# Reading an antibody interface on an Arthrobacter addiction module component

The target, an addiction module component from Arthrobacter (possibly a single domain of it): MNAFLASCLNGEMDPVVGLERLSDEDLAALADALFRHLDAGEPEFGAQSWYDSVREEIAARRAGAELAEVITPEPDLAG

The starting binder, an antibody Fv: VH: QITLKESGPTLVKPTQTLTLTCTFSGFSLSSSGFRASWIRQPPGKALEWLALIEYNDFKDNNPSLKSRLTVTKDTSKNQVVLTMTNMDPVDTATYYCARVYAPGRFAYWGQGTLVTVSS VL: DIQMTQSPSSLSTSVGDRVTITCRASQGISNKLAWYQQKPGKAPKLLIYEASTLQSGVASRFSGSGSGTDFTFTISSLQPEDVATYFCQQSYLFTSTFGQGTKLEIK

Computed backbone of the complex, before any changes:
């Protein structure tokens, strides 16, 4: 079991501050673990709410990155 | 047992809005594990991811097409719907829907539907 | 935005040869890379996900490796039925980008 998934389901992680501190890689791994848990068909209490929070954090990071691209000239992506 | 089928117009005029539906069989869109994607492929060219939609209406769109795309679902008809505005001849492509089992795991695809954008 | 650069764009080789195709991501994507096979007139077929995990029902001659930015797809011994176009796909944080494709032919 993913360590962050266990922390979420045990109530040991703050859904806002805890997720904000995760690296993109750890956040992606947590999202994947939560999705697999939900897809198994007997989710633990709170699993859907955690998945929703993780999706919102990812969306927030993407929105920040898109704003940075508009303000900063885009580099040559072919190179 | 899961199958997907794309349906909609095969010919669209420039500036018109395209609406495509993807009908699922063997799987309910009400399931908490539901996730589907739209992908297109211009003839002889690379695949281009368009959008993702999940059970709880979380959505992700290709950033380059974000202003033109809407993805919705109709659980009563077991359908996912793609709407794409202001069609142009460069949008001529085969459009696929796929069931997404995990990020990057597009395990079930429809047969695809060719949409031609021409005067 | 994550760009995927796939090489070579085309490859012609003999039955039984080892085939190697590469993809490079413009930024780190962890192991969030998949490989698809597409035959003319057909939808893509998933071969490998999470860089190295073989999809159920896929022949063991197909394999993948890599992490971060550099990824490799291998056919250990090319078979006639492997003539197709191959695509990589990144899926980091729920968006996706496909590589340009590699057309594989038998000479």

The site is mostly helical. One stretch presents acidic Asp24, Glu25, Asp32 and Asp39 alongside Phe35 and Arg36. Beyond a loop containing Pro43, another offers Tyr51, Asp52, Arg55, Ile58 and Arg62.

Nothing here is measured in a lab: both the structures and the effects of mutations are computed.

Binder residues carry HC (heavy chain) or LC (light chain), unprefixed residues belong to the target, and numbering is sequential along each chain. Every design is built on and compared with the best one so far, called the reference.

## The light-chain loops

What does LC Ser30Tyr do in CDR-L1, where the serine rests against target Glu25?

Result: Predicted binding is essentially unchanged, and the reference stays. The tyrosine lies against the same glutamate, its larger ring finding no additional partner.

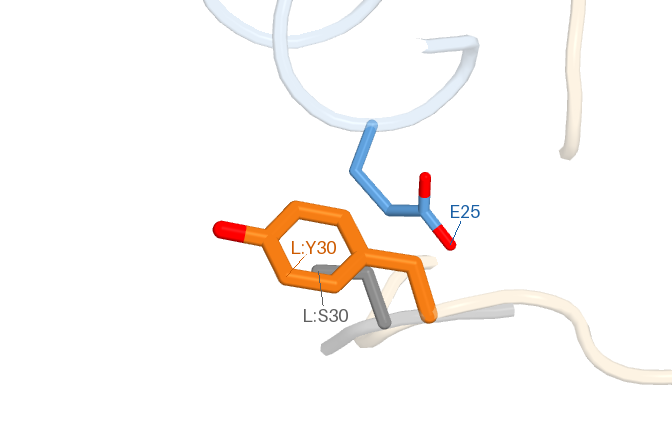
LC Ser30Tyr beside target Glu25, with the old side chain in gray, the new one in orange and the target in blue. Throughout, dashed lines are the polar contacts of just the one model drawn; only those that persist from model to model count as bonds in the text.

What about LC Ser30Arg, which brings a positive charge to that contact with Glu25?

Result: This design is also predicted to leave binding about level, so the serine remains. The arginine touches Ala29 and forms salt bridges with Glu25 and Asp32. The cost of shedding water and ordering a long side chain may cancel their benefit.

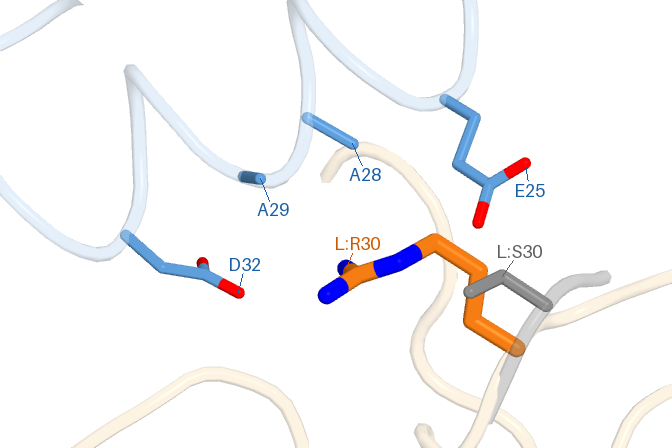
LC Ser30Arg with target Glu25, Ala28, Ala29 and Asp32.

In CDR-L2, LC Glu50 forms a salt bridge with Arg36 but also sits near the like-charged Asp32. How does reversing its charge with LC Glu50Arg play out?

Result: The mutation is predicted to destabilize the complex and is dropped. The binder cannot be placed reliably, so its new contacts are unknown. Pairing with Arg36 plausibly matters more than avoiding Asp32.

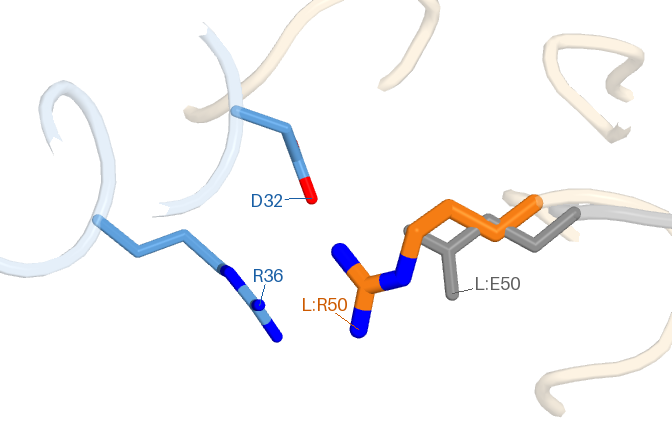
LC Glu50Arg with target Asp32 and Arg36.

LC Tyr92 in CDR-L3 lies against Asp24 and Ala28 and hydrogen-bonds to the Glu25 backbone. What happens with LC Tyr92Arg?

Result: Computed binding hardly moves, and the reference keeps its tyrosine. A salt bridge to Asp24 replaces the ring's contacts in what looks like an even trade.

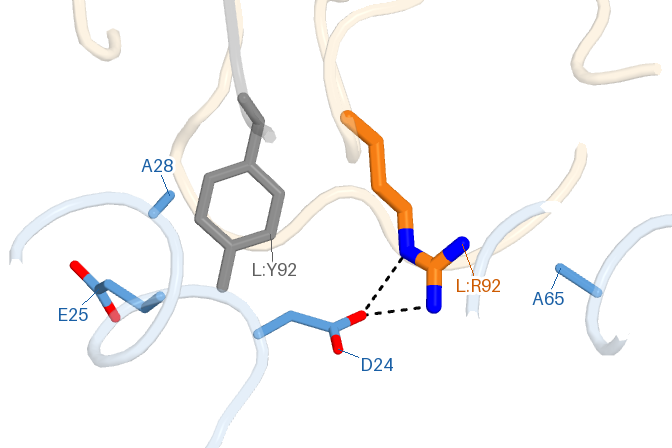
LC Tyr92Arg with target Asp24, Glu25, Ala28 and Ala65.

Next door, LC Leu93 touches Asp24, Ala28 and Ile58, while its backbone hydrogen-bonds to Arg62. How does LC Leu93Arg fare?

Result: The prediction is about the same, so the leucine stays. The arginine pairs with Asp24 and keeps the backbone bond but leaves Ala28 and Ile58, while HC Tyr55 picks up Leu38 and Tyr51. These gains and losses seem to balance.

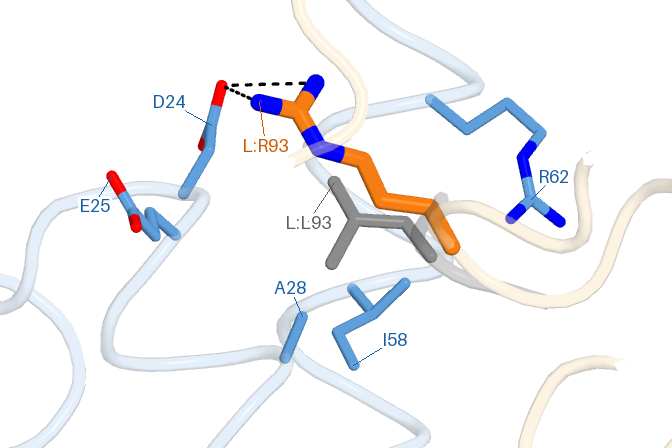
LC Leu93Arg with target Asp24, Ala28, Ile58 and Arg62.

## Around target Tyr51 and Ile58

HC Glu54 in CDR-H2 sits against Tyr51, hydrogen-bonds to it and forms a salt bridge with Arg55. What follows from HC Glu54Ile?

Result: The swap is predicted to diminish binding and is set aside. No dependable arrangement of the complex emerges. Isoleucine can supply neither the hydrogen bond nor the charge, which is the likely reason.

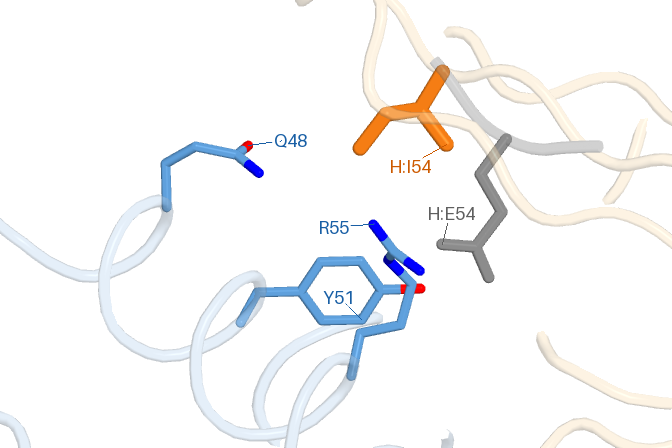
HC Glu54Ile with target Gln48, Tyr51 and Arg55.

What does LC Leu93Ile do, shifting the branch point of the side chain that meets Asp24, Ala28 and Ile58?

Result: The modelled complex is about as stable as before, and the reference stands. Isoleucine retains Ile58 and the backbone bond to Arg62 but gives up the other contacts, and HC Pro103 settles against Asp32. That backbone bond survives every substitution tried here, which may explain the position's tolerance.

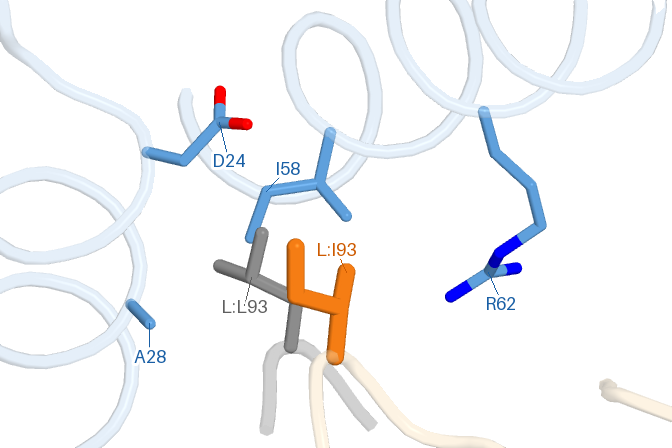
LC Leu93Ile with target Asp24, Ala28, Ile58 and Arg62.

HC Arg35 in CDR-H1 leans on target Phe35 and hydrogen-bonds to Tyr51. What is the effect of HC Arg35Asp?

Result: It is predicted to destabilize the complex, so the arginine is retained. The binder's placement is too uncertain to read contacts from. A short aspartate probably cannot reach both aromatic residues, and it adds negative charge facing a largely acidic target.

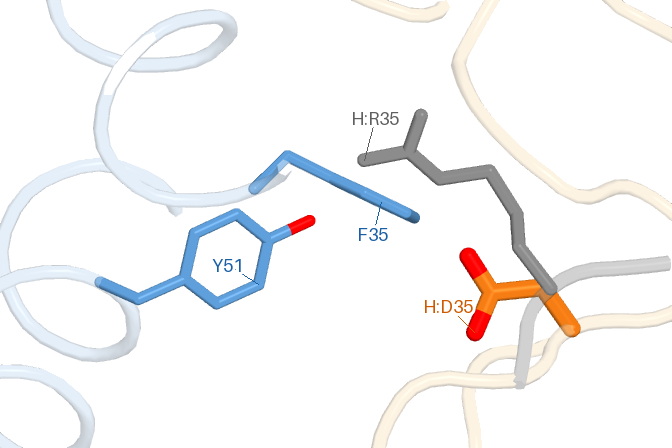
HC Arg35Asp with target Phe35 and Tyr51.

HC Asn56 in CDR-H2 hydrogen-bonds to Asp52. How does the bulkier HC Asn56Tyr compare?

Result: Predicted binding holds roughly steady, and the mutation is not carried forward. The ring reaches Phe35, Leu38, Gln48 and Tyr51, and the HC Gly33 backbone bonds to Asp39. However, the Asp52 bond disappears, along with the packing of HC Glu54 against Tyr51 and the bridge from LC Glu50 to Arg36. Those losses apparently offset the new contacts.

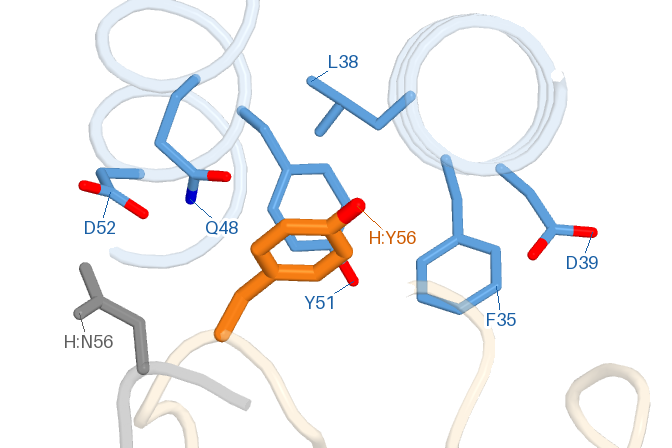
HC Asn56Tyr with target Phe35, Leu38, Gln48, Tyr51 and Asp52.

## From target Asp32 to Pro43

HC Tyr101 in CDR-H3 grazes Phe35 and Asp39. What does HC Tyr101Arg change?

Result: This design is predicted to boost binding and becomes the reference. The arginine lies against Asp39 and forms a salt bridge with it, joining HC Arg99. Elsewhere, HC Pro103 meets Asp32, LC Glu50 is no longer close to that aspartate, and LC Phe94 loses Ala31. Turning a glancing contact into a charge pair is the likeliest source of the gain.

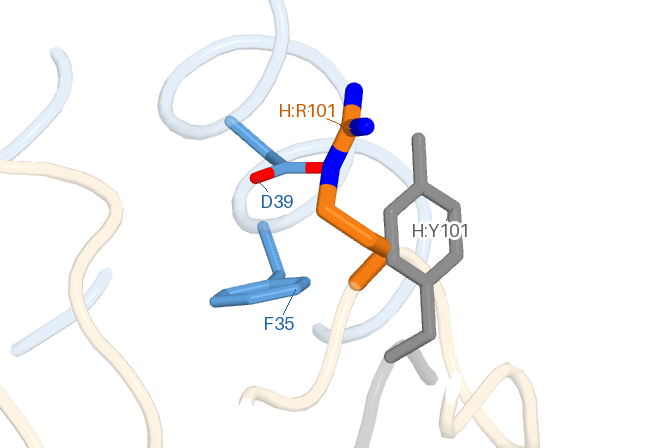
HC Tyr101Arg with target Phe35 and Asp39.

LC Lys32 in CDR-L1 bridges to target Asp32 while lying near the like-charged Arg36. What happens when LC Lys32Asn makes it neutral?

Result: Removing the charge is predicted to diminish binding, and the lysine stays. Asparagine finds no consistent partner. Contacts appear elsewhere (HC Lys66 with Glu66, LC Phe94 with Ala31, LC Thr95 with Arg62), but they seem unable to make up for the lost bridge.

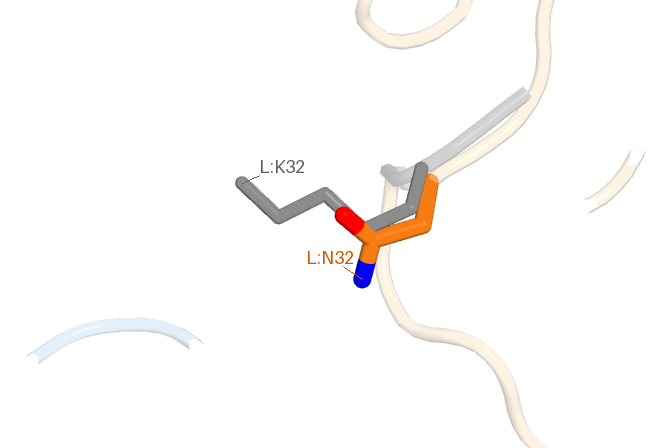
LC Lys32Asn, with the previous binder superimposed on the new pose.

HC Ser32 in CDR-H1 brushes Leu38, Pro43 and Gln48. How does HC Ser32Asp sit there?

Result: The aspartate is predicted to destabilize the complex and is discarded. It only skims Leu38 and Pro43. HC Arg101 loses its packing against Asp39, although LC Phe94 regains Ala31 and LC Lys32 clears Arg36. The contacts give no clear explanation, but repulsion from nearby target acids is possible.

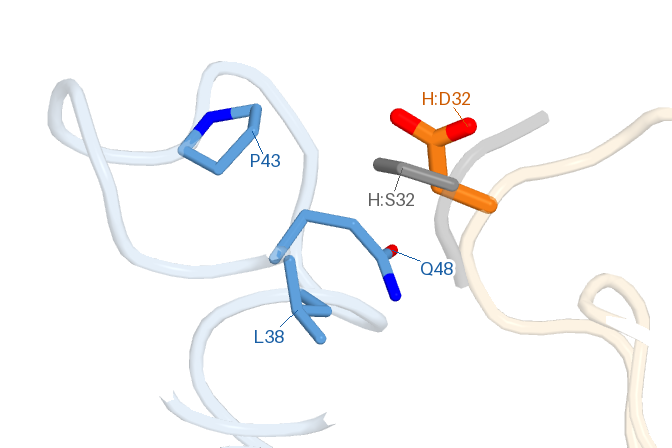
HC Ser32Asp with target Leu38, Pro43 and Gln48.

## The CDR-H2 and CDR-H3 loops

HC Phe58 in CDR-H2 lies across Asp52, Arg55 and Glu56. What comes of HC Phe58Asn?

Result: The mutation is predicted to stabilize the complex and joins HC Tyr101Arg in the reference. Asparagine hydrogen-bonds to Asp52 and still touches Arg55. HC Ser32 now rests on Pro43 and HC Asn56 on Gln48, though HC Arg35 comes near the like-charged Arg55. A small polar amide probably suits this charged patch better than a hydrophobic ring.

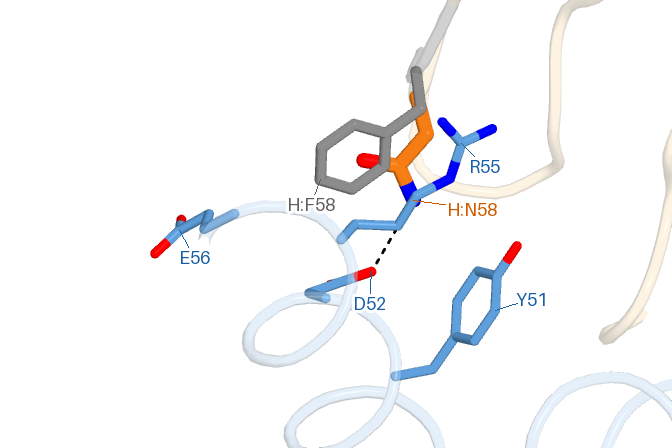
HC Phe58Asn with target Tyr51, Asp52, Arg55 and Glu56.

HC Ala102 in CDR-H3 contacts Phe35, Arg36 and Asp39. What does the longer side chain of HC Ala102Met do?

Result: It is predicted to diminish binding, so the alanine remains. Methionine keeps only Arg36, while HC Ser32 leaves Pro43 and HC Arg35 moves away from Arg55. The extra bulk may hold the loop off the helix.

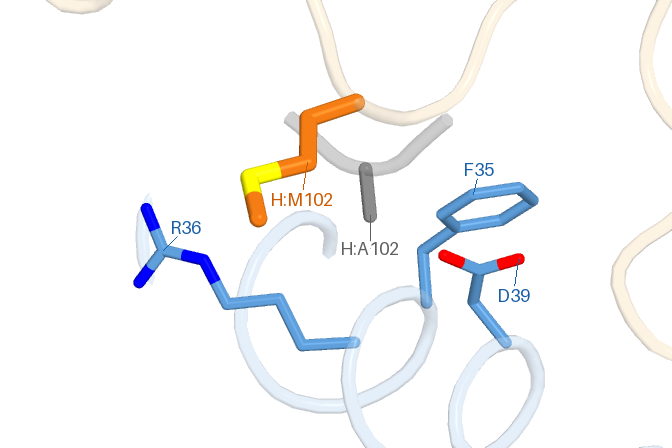
HC Ala102Met with target Phe35, Arg36 and Asp39.

The adjacent HC Pro103 makes light contact with Asp32 and Arg36. How does HC Pro103Gly turn out?

Result: Glycine is predicted to boost binding and is kept. It merely grazes Arg36, so direct contacts do not explain the gain. A freer backbone may let CDR-H3 seat its other residues better.

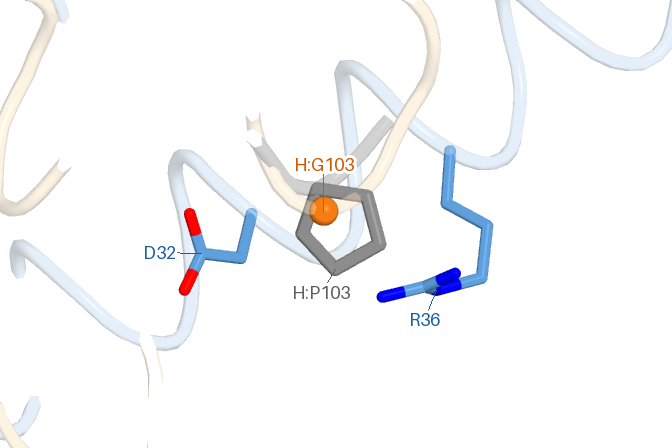
HC Pro103Gly with target Asp32 and Arg36.

## The whole interface

The best design overall carries HC Phe58Asn/Tyr101Arg/Pro103Gly with an unchanged light chain. Its predicted binding is far better than that of the starting antibody, with moderate confidence in the modelled interface.

Its sequence: VH: QITLKESGPTLVKPTQTLTLTCTFSGFSLSSSGFRASWIRQPPGKALEWLALIEYNDNKDNNPSLKSRLTVTKDTSKNQVVLTMTNMDPVDTATYYCARVRAGGRFAYWGQGTLVTVSS VL: DIQMTQSPSSLSTSVGDRVTITCRASQGISNKLAWYQQKPGKAPKLLIYEASTLQSGVASRFSGSGSGTDFTFTISSLQPEDVATYFCQQSYLFTSTFGQGTKLEIK

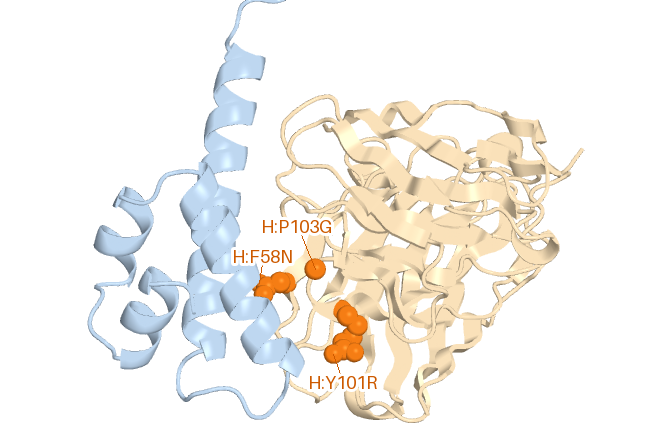
The final complex, with the target in pale blue, the binder in pale orange and the side chains that differ from the start as orange spheres.

Against this target, the predictions favor charges matched to their local partners. Positive HC Arg99 and HC Arg101 face Asp39, and LC Lys32 faces Asp32. Negative LC Glu50 meets Arg36, while HC Glu54 and HC Asp60 meet Arg55.

Around those pairs, they favor the long HC Arg35 against Phe35 and Tyr51, a polar amide at HC 58 for Asp52, and small residues at HC 102 and HC 103. LC Leu93 and LC Phe94 provide hydrophobic cover for Ile58.

The changes to avoid, by these predictions, are removing or reversing the charges at HC 35, HC 54, LC 32 and LC 50, placing an acid at HC 32, and adding bulk at HC 102. Extra salt bridges from LC 30, LC 92 or LC 93 are tolerated but bring no computed gain, so a charge pair's value seems to depend on where it sits.